# Side-chain substitutions in a minibinder against guanine deaminase

Guanine deaminase is an enzyme of purine breakdown that converts guanine to xanthine. The site considered here comprised its amino terminus, the helix that follows and a residue on a nearby strand.

Target sequence, possibly a single domain of the enzyme: MTHEDYMAIAVHEGVEGMRSGKGGPFGAIIVAGGEIIGKGCNMVTSLNDPTAHAEIIAIRNACQAVKRFHLPDAVLYTSCEPCPMCLSAMYWAKIKEFFYCTDRFDAARIDFADQFIYDEIVLPLNDRASKARQIHLPAAMALFEEWAASQTKISY

Starting sequence of the 90-residue binder: SKLSEEEKKKAKESWAKYAAKVFGAKSVDELKNSKDKTARDAYKALKSNDDSAAFTAAVELDIIARIKGNKKLADEIFKLVDEYIEKRNQ

The binder met this site with its helices 4 and 5, which covered a stretch running from the target's Met1 to its Arg19 and also reached Ile36. Each mutant carried one substitution in the binder and was compared with the running best, initially the starting design. Every structure and outcome was computed, so each verdict reflects a modelled interface and not a laboratory measurement.

## 1. F78R

Phe78, on binder helix 5, rested against the target's His12, Val15 and Glu16. Replacing it with arginine gave a far poorer predicted binder, for which no reliable binding arrangement was found. Although arginine might in principle pair with Glu16, a flexible, charged side chain was probably a poor substitute for a flat ring covering histidine and valine.

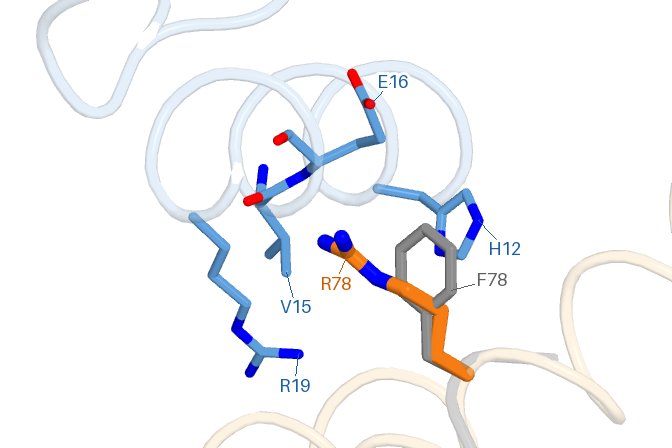
F78R overlaid on the earlier design's pose near target His12, Val15, Glu16 and Arg19, with the old side chain in gray, the new one in orange and target residues in blue. Each close-up shows one of several predicted models, with close polar atoms joined by dashes; the discussion ignores those that don't recur across predictions.

## 2. I85N

Further along helix 5, Ile85 lay against Ile9 and His12 of the target. With asparagine in its place, predicted affinity decreased sharply and the binder could not be placed with confidence. The two side chains are similar in size, so the likely cause was polarity: an amide gives up water to sit against isoleucine and receives no hydrogen bond in return.

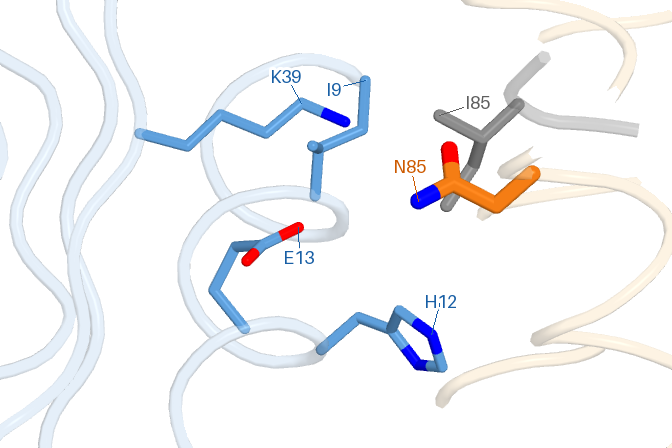
I85N with target Ile9, His12, Glu13 and Lys39.

## 3. S52L

Ser52, on binder helix 4, formed hydrogen bonds with the target's Thr2 and Asp5. The leucine mutant was a much poorer predicted binder. Its position on the target was uncertain, but leucine has no hydroxyl to make those bonds, and its bulk may have crowded this polar spot.

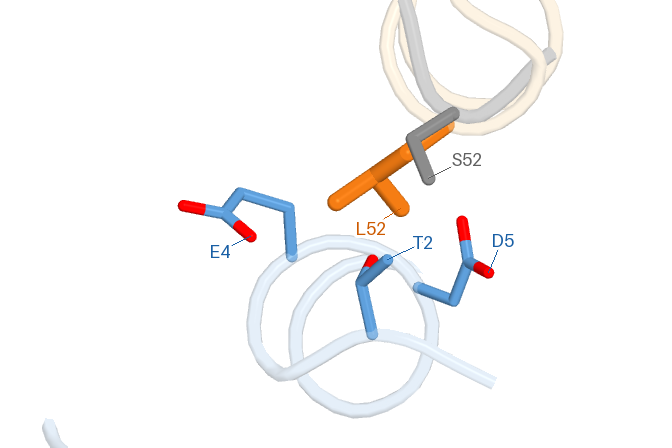
S52L superimposed on the earlier design's pose, with target Thr2, Glu4 and Asp5.

## 4. R66Y

Arg66 of helix 4 lay against the target's Arg19, bringing like charges close together. Substituting tyrosine increased predicted affinity, and this mutant became the running best. Tyr66 still leaned on Arg19, so the substitution probably helped by removing repulsion while preserving contact. An aromatic ring is also a common partner for the flat, positive end of an arginine.

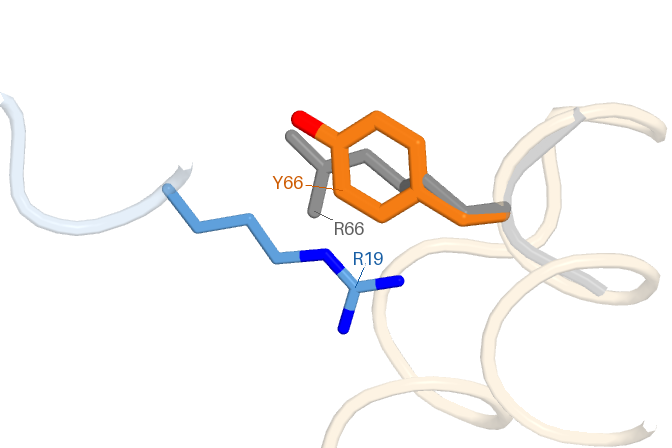
R66Y beside target Arg19.

## 5. S52N

In the running best, now carrying Tyr66, the binder's Ser52 was still hydrogen-bonded to target Thr2 and Asp5. Asparagine here brought a large decrease in predicted affinity. Asn52 touched both residues but bonded to neither. Polarity alone was evidently insufficient, perhaps because the longer side chain could not put its amide where the hydroxyl had been.

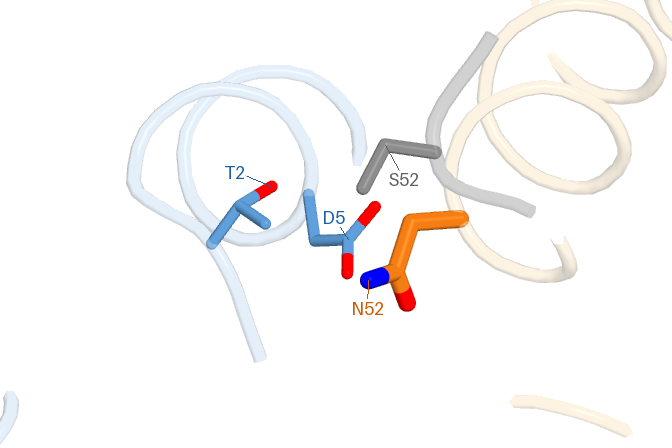
S52N next to target Thr2 and Asp5.

## 6. D82N

Asp82, on binder helix 5, made a hydrogen bond to the target's His12. Exchanging it for its neutral counterpart, asparagine, produced a poorer predicted binder. Asn82 only grazed His12, and the loss of the hydrogen bond was the most likely reason. Near-identical shape did not guarantee the same interaction.

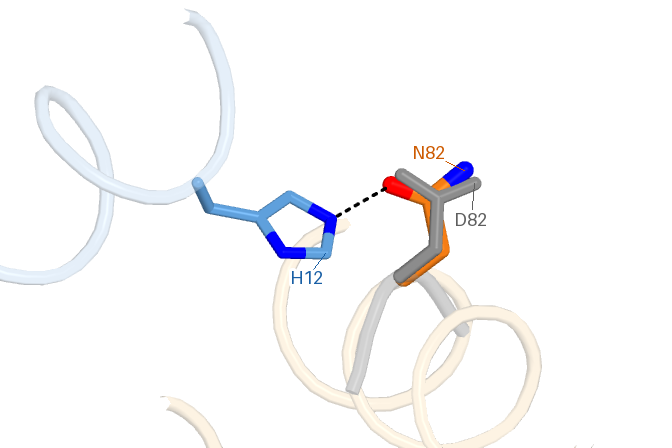
D82N with target His12.

## 7. D62Y

Asp62 of helix 4 formed a salt bridge with the target's Arg19. When it was changed to tyrosine, predicted affinity decreased greatly.

Tyr62 made a hydrogen bond to target His12 and lay against His12 and Val15, but the original salt bridge was gone. Elsewhere, the binder's Asp75 paired with Arg19, while its Lys71 brought a positive charge near that same residue. Binder Thr56 lost contact with target Ala8, and binder Phe78 with Val15. The ring appeared to have shifted the interface, costing more than its new contacts repaid.

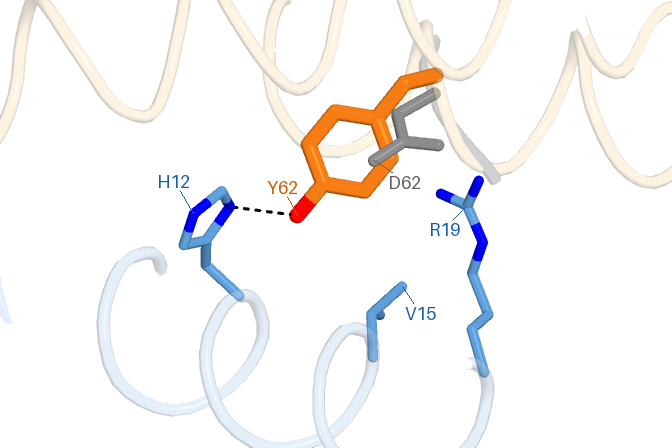
D62Y among target His12, Val15 and Arg19.

## 8. I63P

The binder's Ile63, within helix 4, made a nonpolar contact with target Val15. Proline at this position yielded a far poorer predicted binder with no dependable docking geometry. Proline cannot donate the backbone hydrogen bond that a helix requires, so the result may have reflected a distorted helix as much as a lost contact.

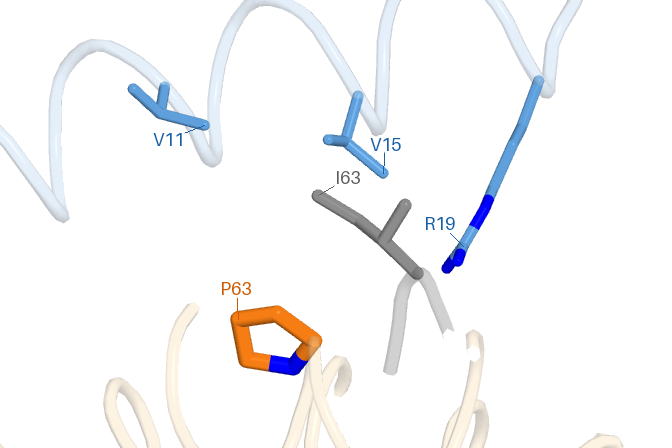
I63P with target Val11, Val15 and Arg19.

## 9. V81L

Val81, on binder helix 5, sat against the target's His12. Lengthening it to leucine left predicted affinity essentially unchanged, and the running best was retained. Leu81 made only marginal contact with His12, which suggested that close packing from this position contributed little.

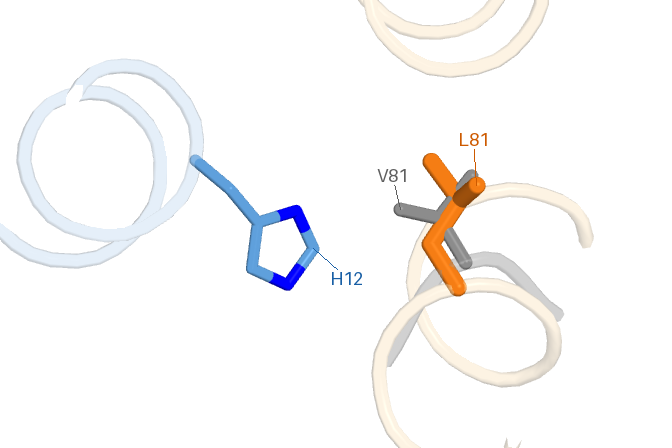
V81L near target His12.

## 10. V81I

The same valine, in contact with target His12, was next replaced by isoleucine. This mutant was about as good a predicted binder as the running best and was not carried forward. Ile81 kept the contact, but its extra carbon brought no evident gain. The position seemed tolerant of modest changes among aliphatic side chains.

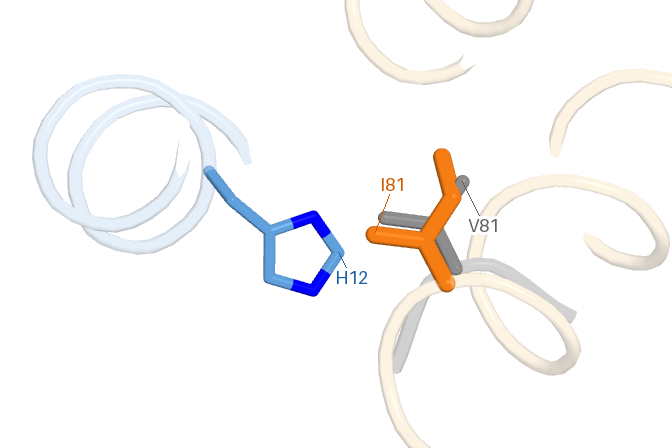
V81I alongside target His12.

## 11. D82H

The binder's Asp82, hydrogen-bonded to target His12, was changed to histidine. Predicted affinity stayed about level, so aspartate was kept. His82 also formed a hydrogen bond with His12. Set beside D82N, which lost that bond, the result implied that the bond mattered more than the negative charge.

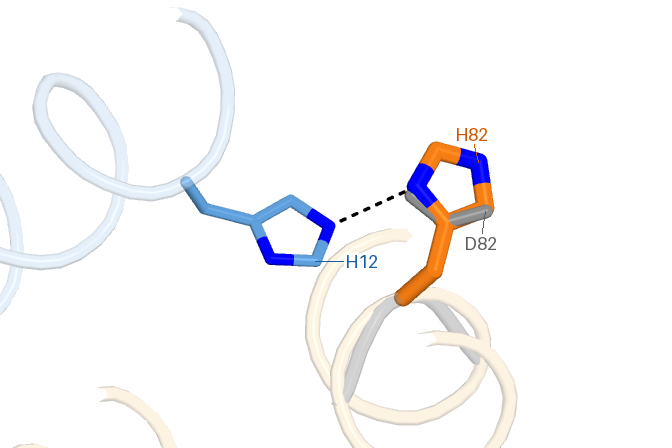
D82H facing target His12.

## 12. D62H

Histidine was also substituted for the binder's Asp62, the salt-bridge partner of target Arg19. The outcome was a much poorer predicted binder, whose placement could not be trusted. Like tyrosine, histidine removed the negative charge and introduced a ring, and either change could have been responsible.

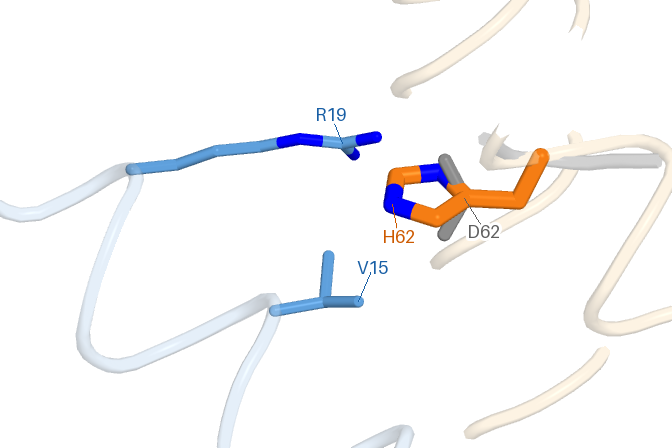
D62H laid over the earlier design's pose, with target Val15 and Arg19.

## 13. F55W

Phe55 of helix 4 covered the target's Asp5, Ala8 and Ile9. Enlarging it to tryptophan decreased predicted affinity. Trp55 retained these contacts and added a hydrogen bond to Asp5, but the binder's Ser52 lost its bond to target Thr2. The larger ring may have nudged that neighbor out of position, so that a local gain became a net loss.

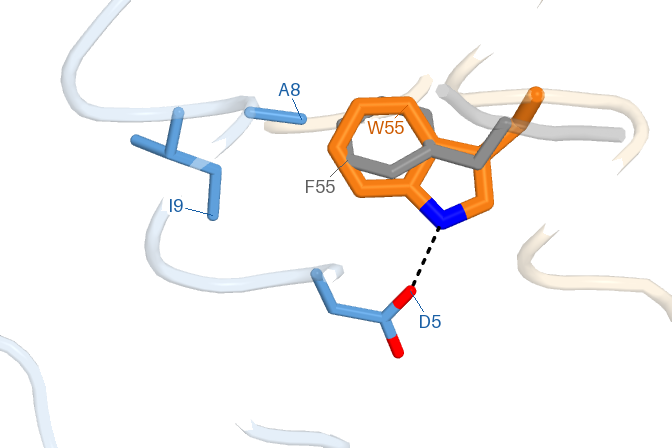
F55W against target Asp5, Ala8 and Ile9.

## 14. F55V

The binder's Phe55, spanning target Asp5, Ala8 and Ile9, was then reduced to valine. Predicted affinity decreased steeply, and no convincing complex emerged. Valine was probably too short to cover the patch, and it is also less favorable in a helix. Of the three side chains examined, phenylalanine appeared the best match in size.

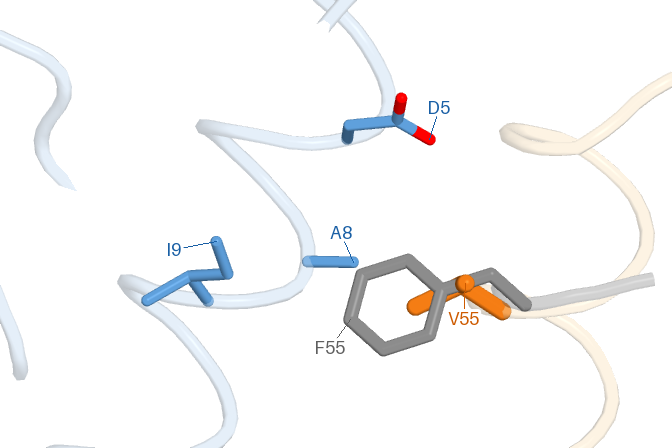
V55 of the F55V mutant overlaid on the earlier design's pose, with target Asp5, Ala8 and Ile9.

## 15. S52D

Aspartate was introduced in place of the binder's Ser52, whose hydroxyl bonded to target Thr2 and Asp5. It made a poorer predicted binder. Asp52 touched both residues without hydrogen bonding and placed a negative charge near Asp5. The missing serine bonds offered a common explanation for all three substitutions here, although the contacts did not explain why aspartate cost less than asparagine.

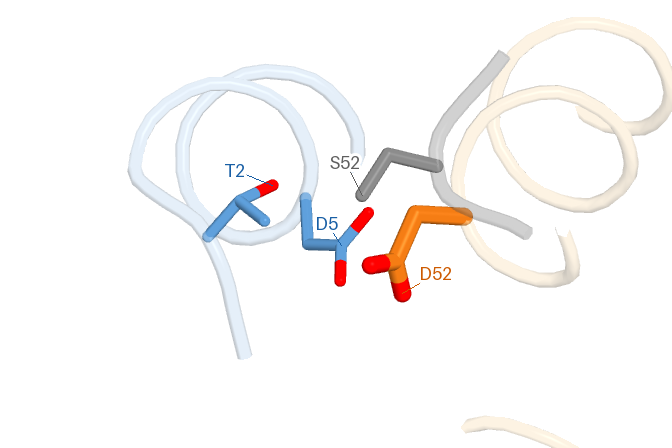
S52D beside target Thr2 and Asp5.

## 16. N89T

Asn89, at the end of binder helix 5, lay against the target's Ile36 and, in the running best, made a hydrogen bond to its backbone. The threonine mutant was a better predicted binder and became the running best, carrying both Tyr66 and Thr89. Thr89 lacked the hydrogen bond and only brushed target Met1, Ile9 and Ile36. A smaller, less polar residue may have suited these nonpolar neighbors, but the contacts did not account for the gain.

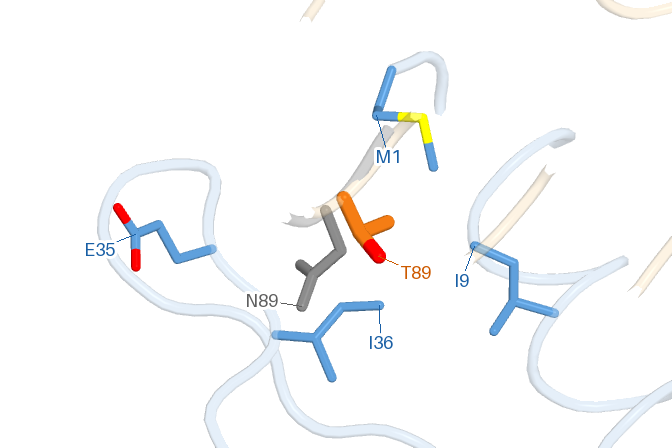
N89T with target Met1, Ile9, Glu35 and Ile36.

## 17. V59D

In the running best, Val59 of helix 4 nestled against the target's Val11. Changing it to aspartate caused a large decrease in predicted affinity and left the binding mode unresolved. A carboxylate is costly to strip of water, and a valine surface would presumably have offered nothing to compensate.

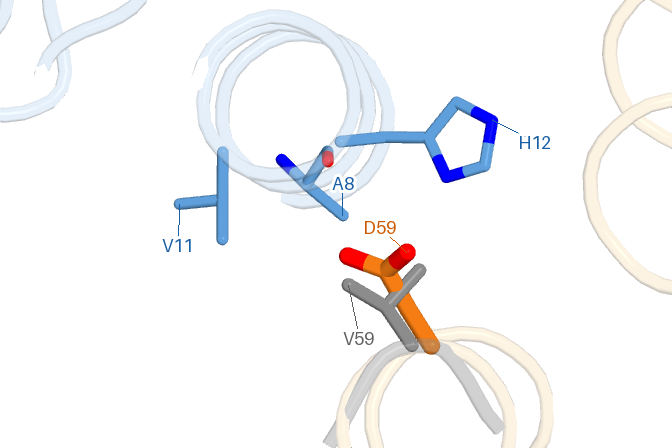
V59D superimposed on the earlier design's pose, near target Ala8, Val11 and His12.

## 18. D62W

Tryptophan replaced the binder's Asp62, which was still paired with target Arg19. This mutant was a far poorer predicted binder, and no credible arrangement of the complex was obtained. As with tyrosine and histidine, loss of the salt bridge was a likely cause. All three replacements were bulky rings, however, so the effects of charge and size could not be separated.

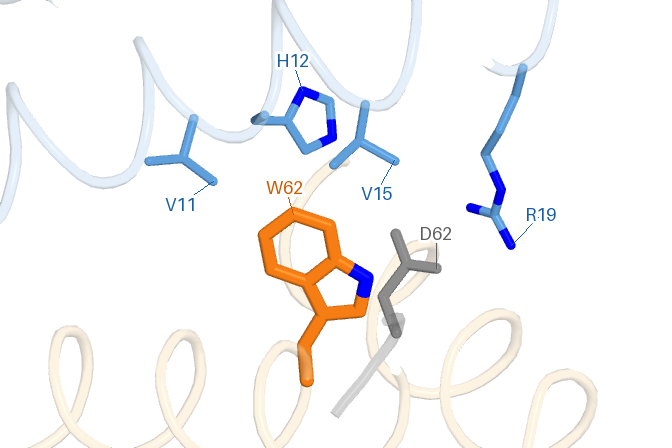
D62W with target Val11, His12, Val15 and Arg19.

## What the target wanted from a binder

The best design overall combined R66Y and N89T. It was a far better predicted binder than the starting design, and its interface was modelled with confidence.

Final binder sequence: SKLSEEEKKKAKESWAKYAAKVFGAKSVDELKNSKDKTARDAYKALKSNDDSAAFTAAVELDIIAYIKGNKKLADEIFKLVDEYIEKRTQ

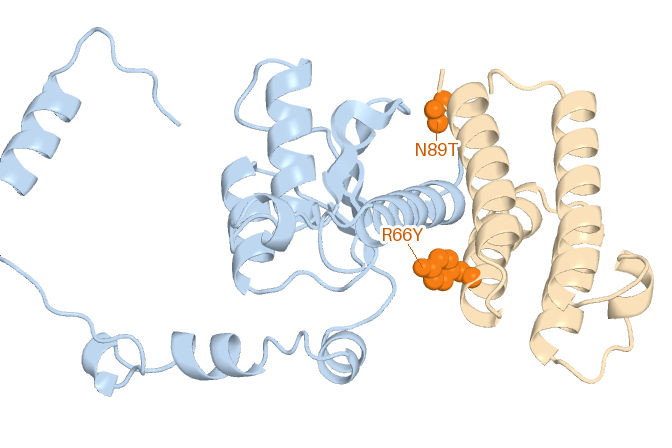
The whole final complex, with the target in pale blue, the binder in pale orange and the side chains changed by R66Y and N89T as orange spheres.

The predictions favored a nonpolar core along the target helix. In the binder, this meant Phe55 over Asp5, Ala8 and Ile9, Val59 against Val11, Ile63 against Val15, Phe78 over His12, Val15 and Glu16, and Ile85 against Ile9 and His12. Position 55 preferred phenylalanine to a larger or smaller side chain, whereas position 81 accepted valine, leucine or isoleucine.

Around this core, the predictions favored specific polar partners: serine at binder position 52 for target Thr2 and Asp5, and aspartate or histidine at 82 to hydrogen-bond with His12. Target Arg19 was best met by aspartate at 62 and tyrosine at 66. At position 89, threonine was preferred to asparagine for reasons that remained unclear. The binder's Thr56, against target Glu4 and Ala8, and Arg88, against Met1 and salt-bridged to Asp5, also belonged to the interface but were not varied.

The features to avoid, by the same predictions, were polar or charged side chains in the core, proline within helix 4, rings in place of Asp62, larger residues in place of Ser52 and a positive charge at 66 facing the target's Arg19. An added hydrogen bond was no assurance of higher predicted affinity when it came at the expense of existing contacts.